# A nanobody against prefoldin subunit 6, replacement by replacement

The target was prefoldin subunit 6 from bdelloid rotifers, part of a chaperone that delivers unfolded proteins to a chaperonin.

Target sequence: MAPDLNKKLEDEVEKYRLTQNEMKKFVTQQQQLFITKTENDFVKQEFENLDSDSVIYKLVGPVLVKQELGEGKETVEKRLVYCEGELKRLAALMKDTEKKLEIHREVIAKIQQQIAANK

The site comprised stretches of two helices and the strands and loops between them. The binder was a 120-residue nanobody, numbered here sequentially rather than by an antibody scheme.

Starting sequence: QVQLQESGGGLVQPGGSLRLSCAASGLFFGYNYLSWYRQAPGKERELVATTALSFDITQYADSVKGRFTISRDNAKNTVSLQMNSLKPEDTAVYYCNLNRLRASFVFAYWGQGTQVTVSS

Modelled complex:
């Protein structure tokens, strides 16, 4: 009957906790993408301030490779497009996850009220 | 834009001293390697001294150890090379170099050079 209201509460709290853990993973990914985007935004600005005679290298593993200016710019643009796309995708996932967290909080509150009423 | 300008070259007798300066316009020396190179007539450009801003590390070519000292003034955005006990073999055009590493790219900047002549 009042059948395991404590059990129902435990189950919903666990669902809430798992959803919180998903949100934490998304936040961590977002932070890493933002750092990467910011660094490549700075590099894009430095490329724009170079003249045609400037010498650029790219670090590939342990090796410096002379880099043509146009290829370097293209690499940075590709990195920025990827970061922006992933940030947009994460924003949508985080919005959906926030809705799930709200639903779990509402269910937990109802169960807690039922437990209090039975006492 | 990073621009580098060397100064302080000139004519000096053997055993004399000179102090070279390199001024960088408007930029942090952040994660940069600052170096002095020299090129004598008919010879390849060679590294003389280098310093890493963030680690307070210096290195010198064997031919100048104990005679040359690299230093920097972050407030004035300059790097200097104190050259003592100068020899005719030190005669060269001296170049300032800055290498900036960011996001896997290395941006190399060079000054115009300053002539050092050691002659009796």
């Amino acid at each position: 009957m009042a059948p395991d209201l404590n059990k129902k509460l435990e189950d919903e709290v666990e669902k809430y906790r798992l959803t919180q853990n998903e949100m934490k993973k998304f936040v961590t990914q977002q932070q890493q993408l933002f750092i990467t985007k910011t660094e490549n935004d700075f590099v894009k600005q430095e490329f724009e301030n170079l003249d045609s005679d400037s010498v650029i290298y790219k670090l590939v593993g342990p090796v410096l490779v002379k880099q043509e200016l146009g290829e370097g710019k293209e690499t940075v643009e590709k990195r920025l497009v990827y970061c922006e796309g992933e940030l947009k995708r994460l924003a949508a996932l985080m919005k959906d996850t926030e809705k799930k967290l709200e639903i779990h909080r509402e269910v937990i509150a109802k169960i807690q009220q039922q437990i209090a009423a039975n006492k | 834009q990073v621009q580098l300008q060397e100064s302080g070259g000139g004519l000096v007798q053997p055993g004399g001293s000179l102090r070279l300066s390199c001024a960088a316009s408007g930029l942090f020396f952040g994660y940069n390697y600052l170096s002095w190179y020299r090129q004598a007539p008919g010879k390849e450009r060679e590294l003389v001294a280098t310093t890493a801003l963030s680690f307070d590390i210096t290195q010198y070519a064997d031919s100048v150890k104990g005679r040359f000292t690299i230093s920097r003034d972050n407030a004035k955005n300059t790097v200097s090379l104190q050259m003592n006990s100068l020899k005719p073999e030190d005669t060269a055009v001296y170049y300032c170099n800055l290498n900036r590493l960011r996001a896997s790219f290395v941006f190399a900047y060079w000054g115009q050079g300053t002539q050092v002549t050691v002659s009796s």

Nothing was assayed; all structures and effects on binding were computed. Each mutant was made from, and compared with, the best design so far, called the working design.

## 1. Ala103Leu

The starting nanobody could not be placed reliably on the target, so its CDR3 residue Ala103 had no assignable partners. The predicted effect of Ala103Leu was roughly neutral for binding. The placement remained uncertain, and alanine was kept.

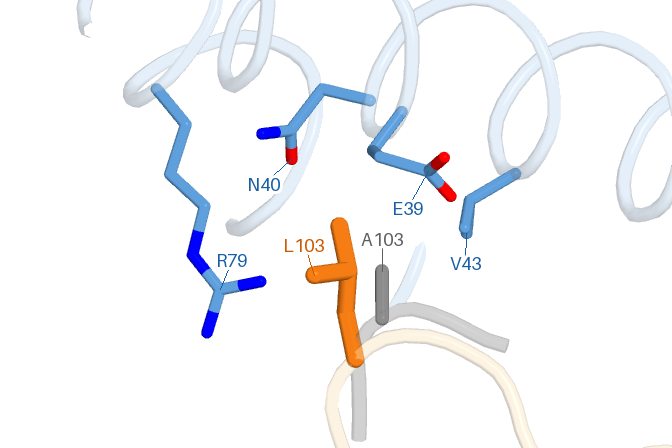
Ala103Leu near target Glu39, Asn40, Val43 and Arg79, with the old side chain gray, the new one orange and target residues blue. Throughout, dashed lines are the polar contacts of just the one model drawn; the text goes by what most predictions agree on, which may be fewer bonds.

## 2. Ala108Pro

Ala108, further along CDR3, likewise had no dependable contacts. With Ala108Pro, the binder's predicted hold on the target tightened. A credible complex emerged, with Pro108 against target Tyr57. Proline restricts the backbone and may have steadied the loop while offering the aromatic ring a nonpolar surface. This became the working design.

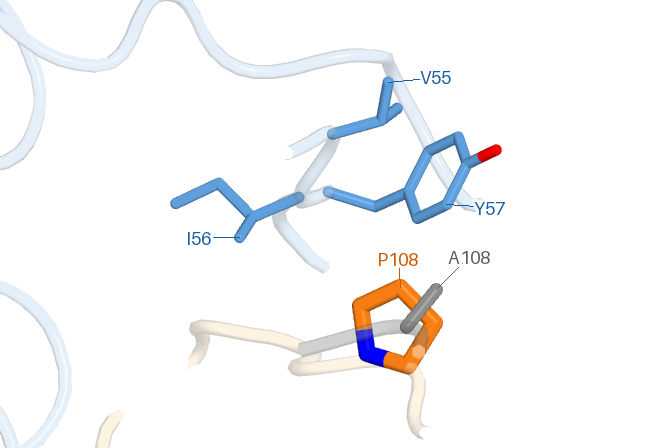
Ala108Pro beside target Val55, Ile56 and Tyr57.

## 3. Ser104Asn and Tyr109Asp

Binder Ser104 made a backbone-to-backbone hydrogen bond with target Leu59, and Tyr109 hydrogen-bonded to target Glu46. In the Ser104Asn/Tyr109Asp mutant, the modelled hold was essentially unchanged. Asn104 kept the backbone bond, whereas Asp109 had no persistent partner. The tyrosine's bond therefore seemed dispensable, unless the asparagine compensated. Neither replacement was kept.

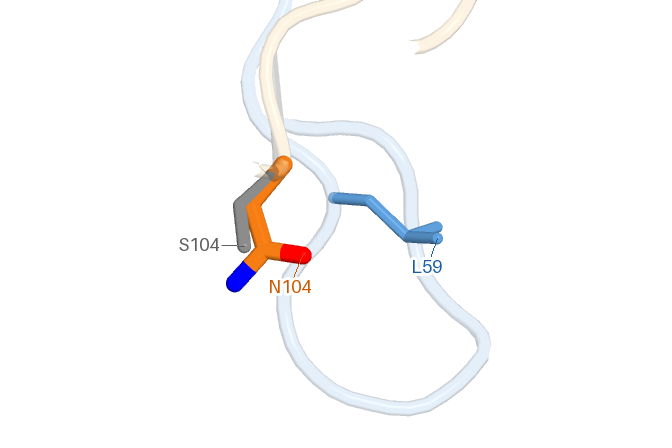
Ser104Asn, with target Leu59.

## 4. Phe105Ile

Binder Phe105 nestled among target Val43, Phe47, Lys58, Gln67, Gly72, Thr75 and Val76. Predicted affinity for the Phe105Ile mutant fell sharply, and no reliable complex remained. Isoleucine is hydrophobic too, but its shorter, branched side chain probably could not span this pocket.

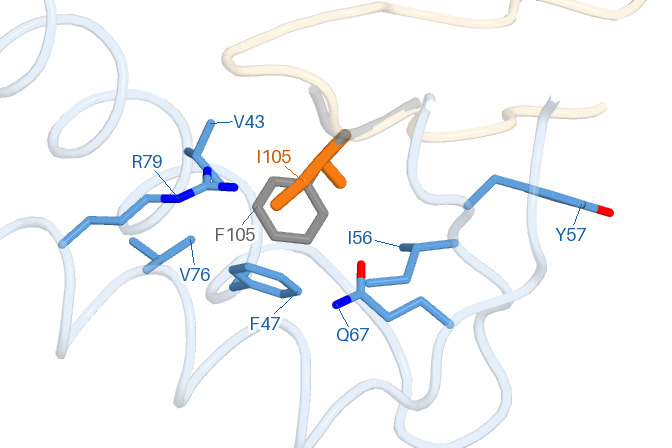
Phe105Ile among target residues including Val43, Phe47, Gln67 and Val76.

## 5. Phe105Met

The same phenylalanine, lodged between the target's helices and strand, was next exchanged for flexible methionine. Phe105Met was predicted to impair binding severely. The binder again lacked a definite position, suggesting that a pliable nonpolar chain could not stand in for a broad, rigid ring.

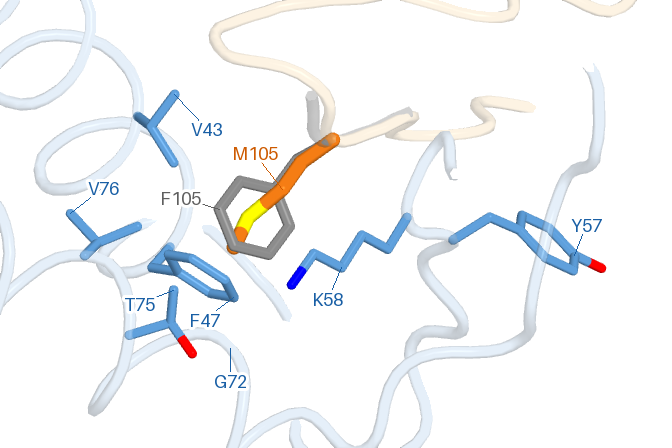
Phe105Met among target residues including Val43, Phe47, Gly72 and Val76.

## 6. Leu101Phe and Ser104Glu

Both old residues met target Leu59, Leu101 by nonpolar contact and Ser104 through the backbone. Introduced together, Leu101Phe and Ser104Glu improved the computed affinity. Both Leu59 interactions survived, and Glu104 also lay against target Lys58 and formed a salt bridge with Arg79.

Elsewhere, binder Arg102 gained a salt bridge to Glu46, and the backbone bond of Ala103 switched from Arg79 to Glu39, while Phe105 left Thr75 and Phe107 left Val43. An acid between basic target residues plausibly helped, but this mutant could not apportion credit. Both replacements were carried forward.

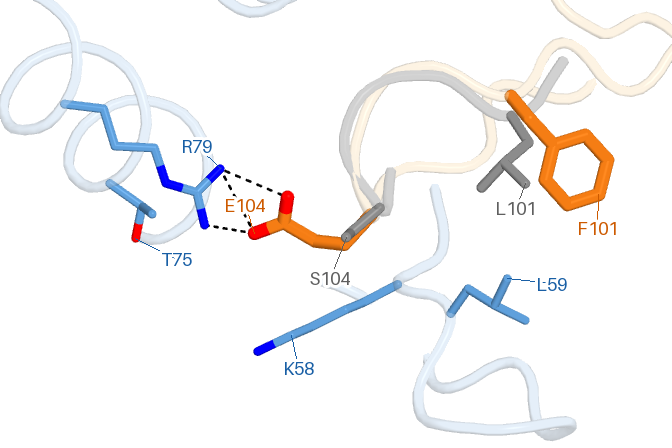
Ser104Glu and Leu101Phe with target Lys58, Leu59, Thr75 and Arg79.

## 7. Pro108Phe and Tyr109His

Binder Pro108 now rested on target Val55, Ile56 and Tyr57, and Tyr109 still bonded to Glu46. The predicted effect of Pro108Phe with Tyr109His was strongly unfavorable, leaving no trustworthy placement. Since position 109 had earlier tolerated aspartate, losing the proline was the likelier cause, though this was not isolated.

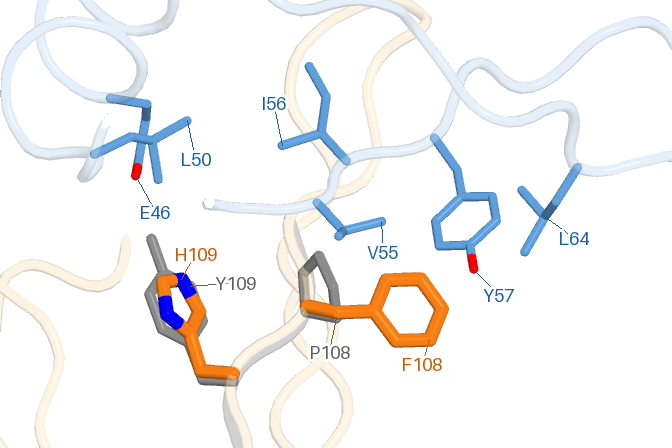
Pro108Phe and Tyr109His near target residues including Glu46, Val55, Ile56 and Tyr57.

## 8. Phe105Ile and Tyr109Phe

Binder Phe105 contacted target Val43, Phe47, Gln67, Gly72 and Val76, while Tyr109 supplied its hydrogen bond to Glu46. With Phe105Ile and Tyr109Phe, the modelled hold loosened drastically. The complex became ill-defined, as it had with Ile105 alone, so the missing tyrosine hydroxyl was not needed to explain the result.

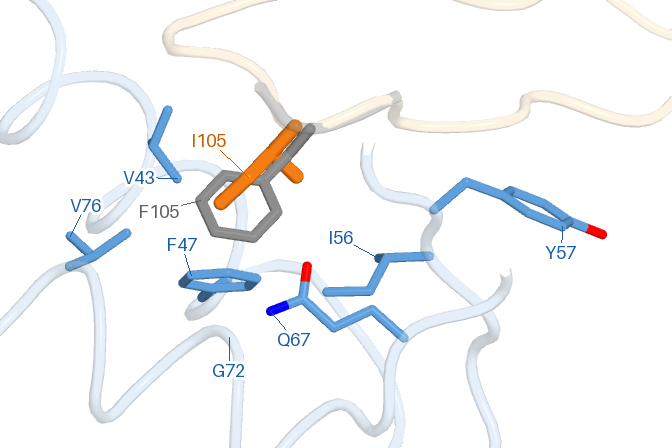
Phe105Ile among target residues including Val43, Phe47, Gly72 and Val76.

## 9. Phe105Gln

Here the binder's ring between target Val43, Phe47 and Val76 gave way to a polar amide. In the Phe105Gln mutant, the predicted hold was far weaker. No convincing arrangement was found. Glutamine lacks the ring's shape and would probably be costly to bury among these nonpolar side chains.

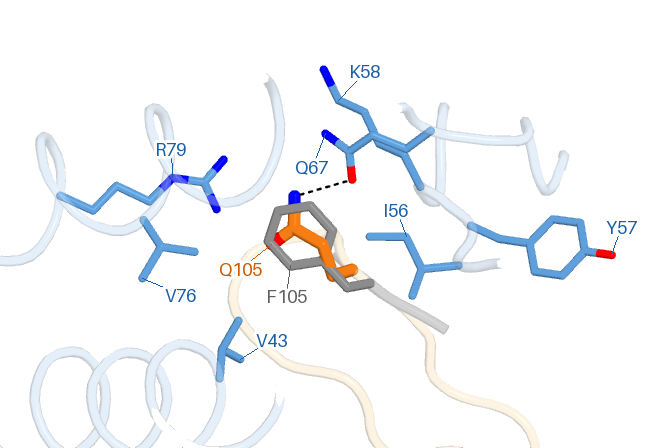
Phe105Gln near target residues including Val43, Gln67 and Val76.

## 10. Arg102Tyr and Phe107Trp

Binder Arg102 lay across target Phe42 and Val43 and paired with Glu46; Phe107 touched target Glu46, Phe47, Leu50 and Ile56. Predicted affinity for the Arg102Tyr/Phe107Trp mutant dropped steeply. The binder could no longer be positioned with confidence. Either bulky ring might have crowded the helix face, and their effects could not be separated.

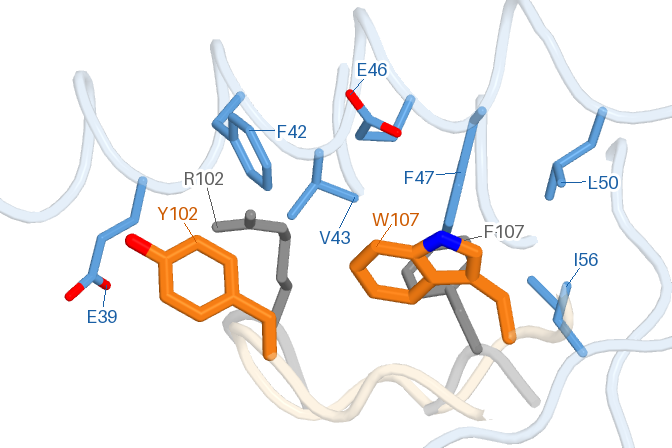
Phe107Trp and Arg102Tyr with target residues including Phe42, Glu46, Phe47 and Leu50.

## 11. Arg102Leu

This replacement removed the charge that binder Arg102 presented to target Glu46, beside Phe42 and Val43. Arg102Leu probably improved binding, according to the prediction. Leucine contacted all those residues without the salt bridge. Binder Phe29, in CDR1, also reached Glu39 and Phe42, and Ala103 settled against Glu39. A compact nonpolar side chain apparently suited this patch better than a long charged one, and Leu102 joined the working design.

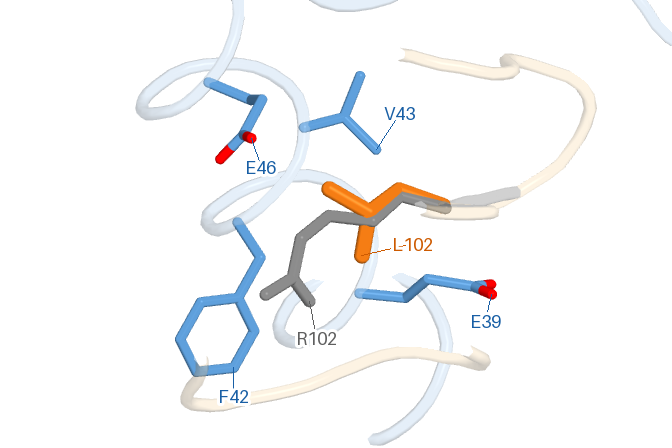
Arg102Leu against target Glu39, Phe42, Val43 and Glu46.

## 12. Phe105Leu and Val106Leu

Binder Phe105 occupied its pocket, while Val106 touched target Tyr57 and Leu64 and bonded backbone-to-backbone with Tyr57. Together, Phe105Leu and Val106Leu gave a badly compromised computed affinity. Leu106 preserved the valine's contacts, but Leu105 reached only Phe47, Lys58 and Gln67, abandoning Val43, Gly72 and Val76. Binder Phe29 also lost Glu39, and Pro108 lost Tyr57. An underfilled pocket fitted the earlier results, although Leu106 may have contributed.

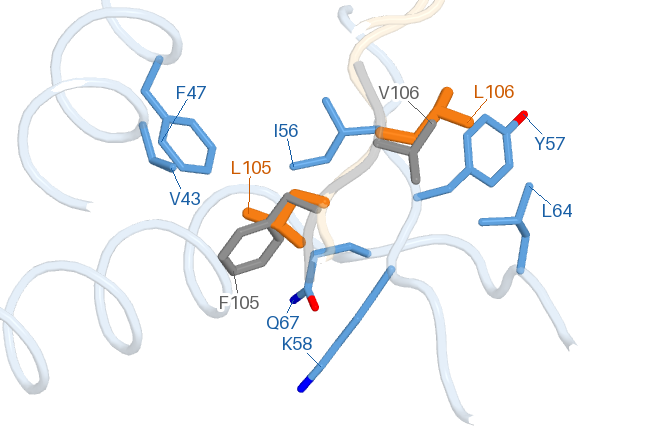
Phe105Leu and Val106Leu with target residues including Phe47, Tyr57, Leu64 and Gln67.

## 13. Pro108Asp

In the working design, Pro108 sat against target Ile56 and Tyr57. The predicted effect of Pro108Asp was unfavorable for binding. Aspartate retained only Tyr57, and binder Phe29 and Leu102 lost Glu39 and Phe42, respectively. New contacts, from binder Gln1 to Asn49, Phe107 to Val43 and Tyr109 to Leu50, did not compensate. The loop had probably shifted without the proline's restraint.

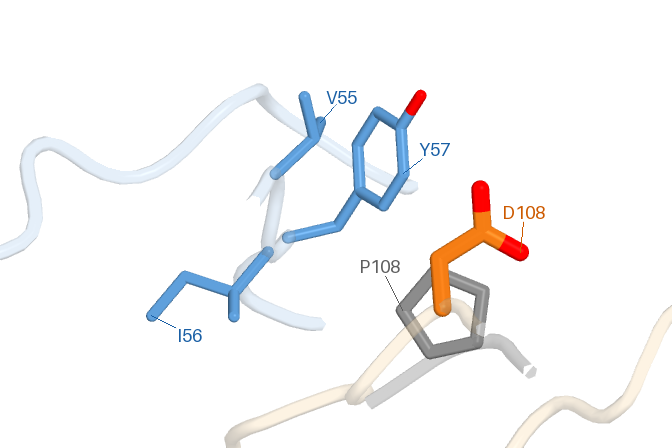
Pro108Asp beside target Val55, Ile56 and Tyr57.

## 14. Tyr33Val

Binder Tyr33, in CDR1, made no lasting contact with the target. With Tyr33Val, the predicted hold stayed about the same. Valine was similarly uninvolved, as suited a position outside the interface, and the working design kept its tyrosine.

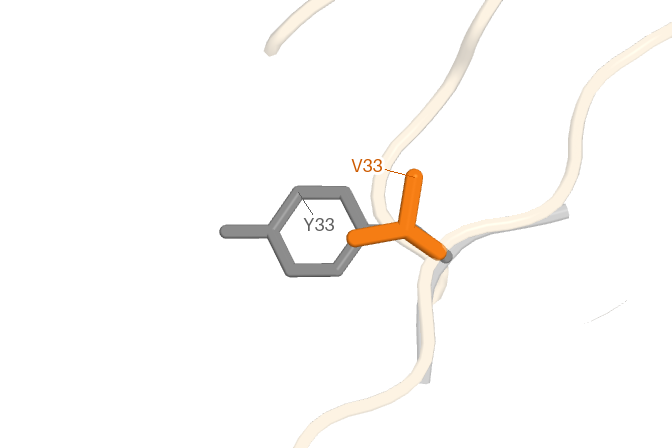
Tyr33Val, with no target residue close enough to draw.

## 15. Leu102Ile and Glu104Tyr

Binder Leu102 covered target Phe42, Val43 and Glu46, while Glu104 engaged Lys58, Arg79 and the Leu59 backbone. In the Leu102Ile/Glu104Tyr mutant, the modelled hold was much weaker. Ile102 touched only Val43, and Tyr104 kept only the backbone bond. Binder Ala103 lost Glu39 and Arg100 lay less closely against Glu46, although Phe107 gained Val43. Poorer helix coverage, the missing salt bridge or both could have been responsible.

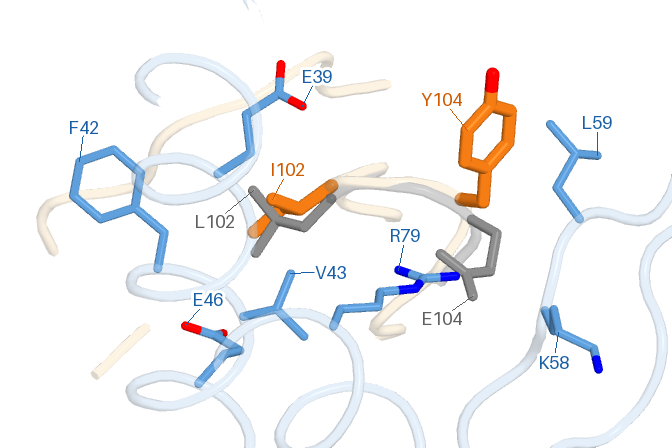
Glu104Tyr and Leu102Ile with target residues including Phe42, Val43, Lys58 and Arg79.

## 16. Arg100Asp and Phe101Trp

Binder Arg100 lay against target Glu46 and formed a salt bridge with it, while Phe101 leaned on Leu59. Predicted affinity for the Arg100Asp/Phe101Trp mutant went down markedly, and its placement was unreliable. Aspartate would be expected to repel Glu46, but the larger tryptophan could also have interfered.

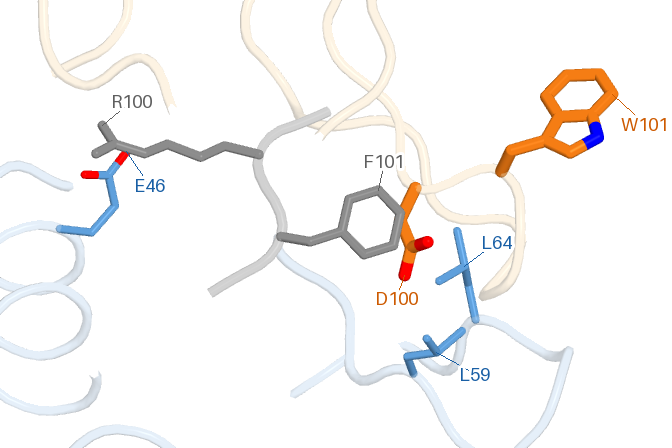
Arg100Asp and Phe101Trp laid onto the working design's pose, with target Glu46, Leu59 and Leu64.

## 17. Asn32Asp and Tyr33Val

Neither Asn32 nor Tyr33 of the binder's CDR1 consistently touched the target. Asn32Asp with Tyr33Val was predicted to improve binding. The new residues also stayed clear of the target. Binder Gln1 gained Asn49, Phe29 lost Glu39, and Arg100 drew back from Glu46 while retaining its salt bridge. These contacts did not explain the gain. Since Val33 alone had been neutral, Asp32 was implicated, by itself or with the valine. Both were retained.

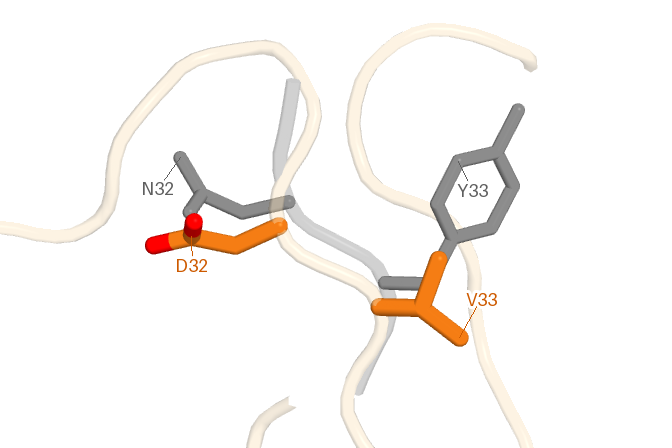
Asn32Asp and Tyr33Val, with no target residue close enough to draw.

## 18. Glu104Ile

Binder Glu104 still touched target Lys58, bonded to the Leu59 backbone and paired with Arg79. Introduced alone, Glu104Ile greatly reduced the computed affinity. Isoleucine kept the backbone bond and lay against both basic residues, but could form no salt bridge, and binder Val106 lost its snug fit against Tyr57. Nonpolar contact was apparently a poor substitute for complementary charge.

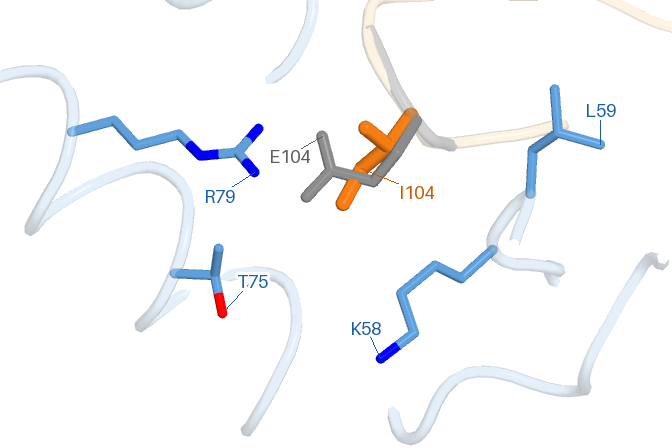
Glu104Ile with target Lys58, Leu59, Thr75 and Arg79.

## 19. Val106Leu and Phe107Tyr

Binder Val106 met target Tyr57 and Leu64, and Phe107 lay among Glu46, Phe47, Leu50 and Ile56. The predicted effect of Val106Leu with Phe107Tyr was strongly unfavorable. Tyr107 kept the same neighbors; Leu106 kept Leu64 and the backbone bond but no longer nestled against Tyr57.

Binder Leu102 traded Glu46 for Glu39, Phe105 traded Val43 for Ile56, Glu104 lost Lys58, and Ala103 gained a backbone bond to Arg79. Either the longer leucine or the added hydroxyl may have displaced the loop, and neither was kept.

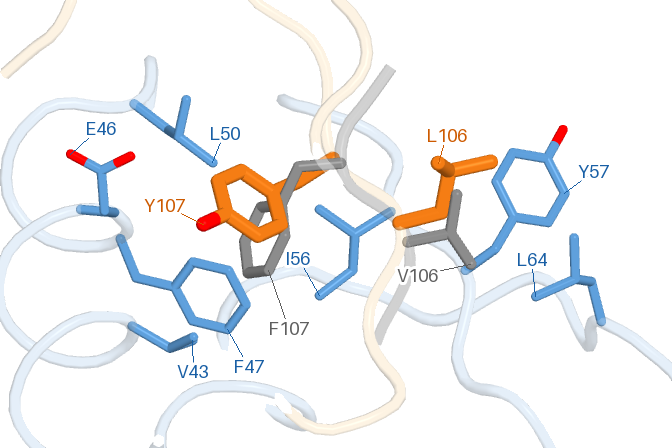
Phe107Tyr and Val106Leu with target residues including Phe47, Leu50, Tyr57 and Leu64.

## What the target wants from a binder

The best design was mutant 17, carrying Asn32Asp, Tyr33Val, Leu101Phe, Arg102Leu, Ser104Glu and Ala108Pro. Its predicted binding was far better than that of the start, although confidence in the interface was only moderate.

Final sequence: QVQLQESGGGLVQPGGSLRLSCAASGLFFGYDVLSWYRQAPGKERELVATTALSFDITQYADSVKGRFTISRDNAKNTVSLQMNSLKPEDTAVYYCNLNRFLAEFVFPYWGQGTQVTVSS

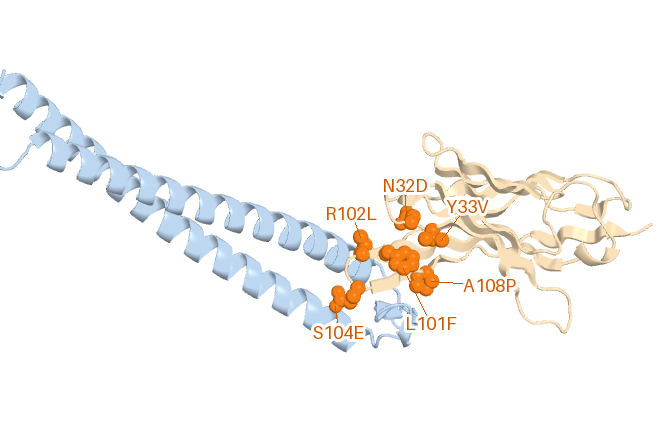
The final complex, with the target pale blue, the binder pale orange and side chains differing from the start as orange spheres.

CDR3 carried nearly the whole interface, with backbone bonds from binder positions 104 and 106 to target Leu59 and Tyr57. Most clearly, the predictions favored phenylalanine at 105, in the pocket around target Val43, Phe47 and Val76. They also favored leucine at 102 over Phe42 and Val43, glutamate at 104 facing Arg79, and proline at 108 against Val55, Ile56 and Tyr57.

Evidence from paired replacements alone supported keeping Arg100 opposite target Glu46, Phe101 on Leu59, Val106 on the strands and Phe107 beside Phe47 and Leu50. Position 109 seemed more tolerant, and the CDR1 gain remained unexplained.

The predictions argued against non-aromatic side chains at 105, a hydrophobic residue at 104 and giving up Pro108. Less certainly, they disfavored an acid at 100 and extra bulk at 106 or 107.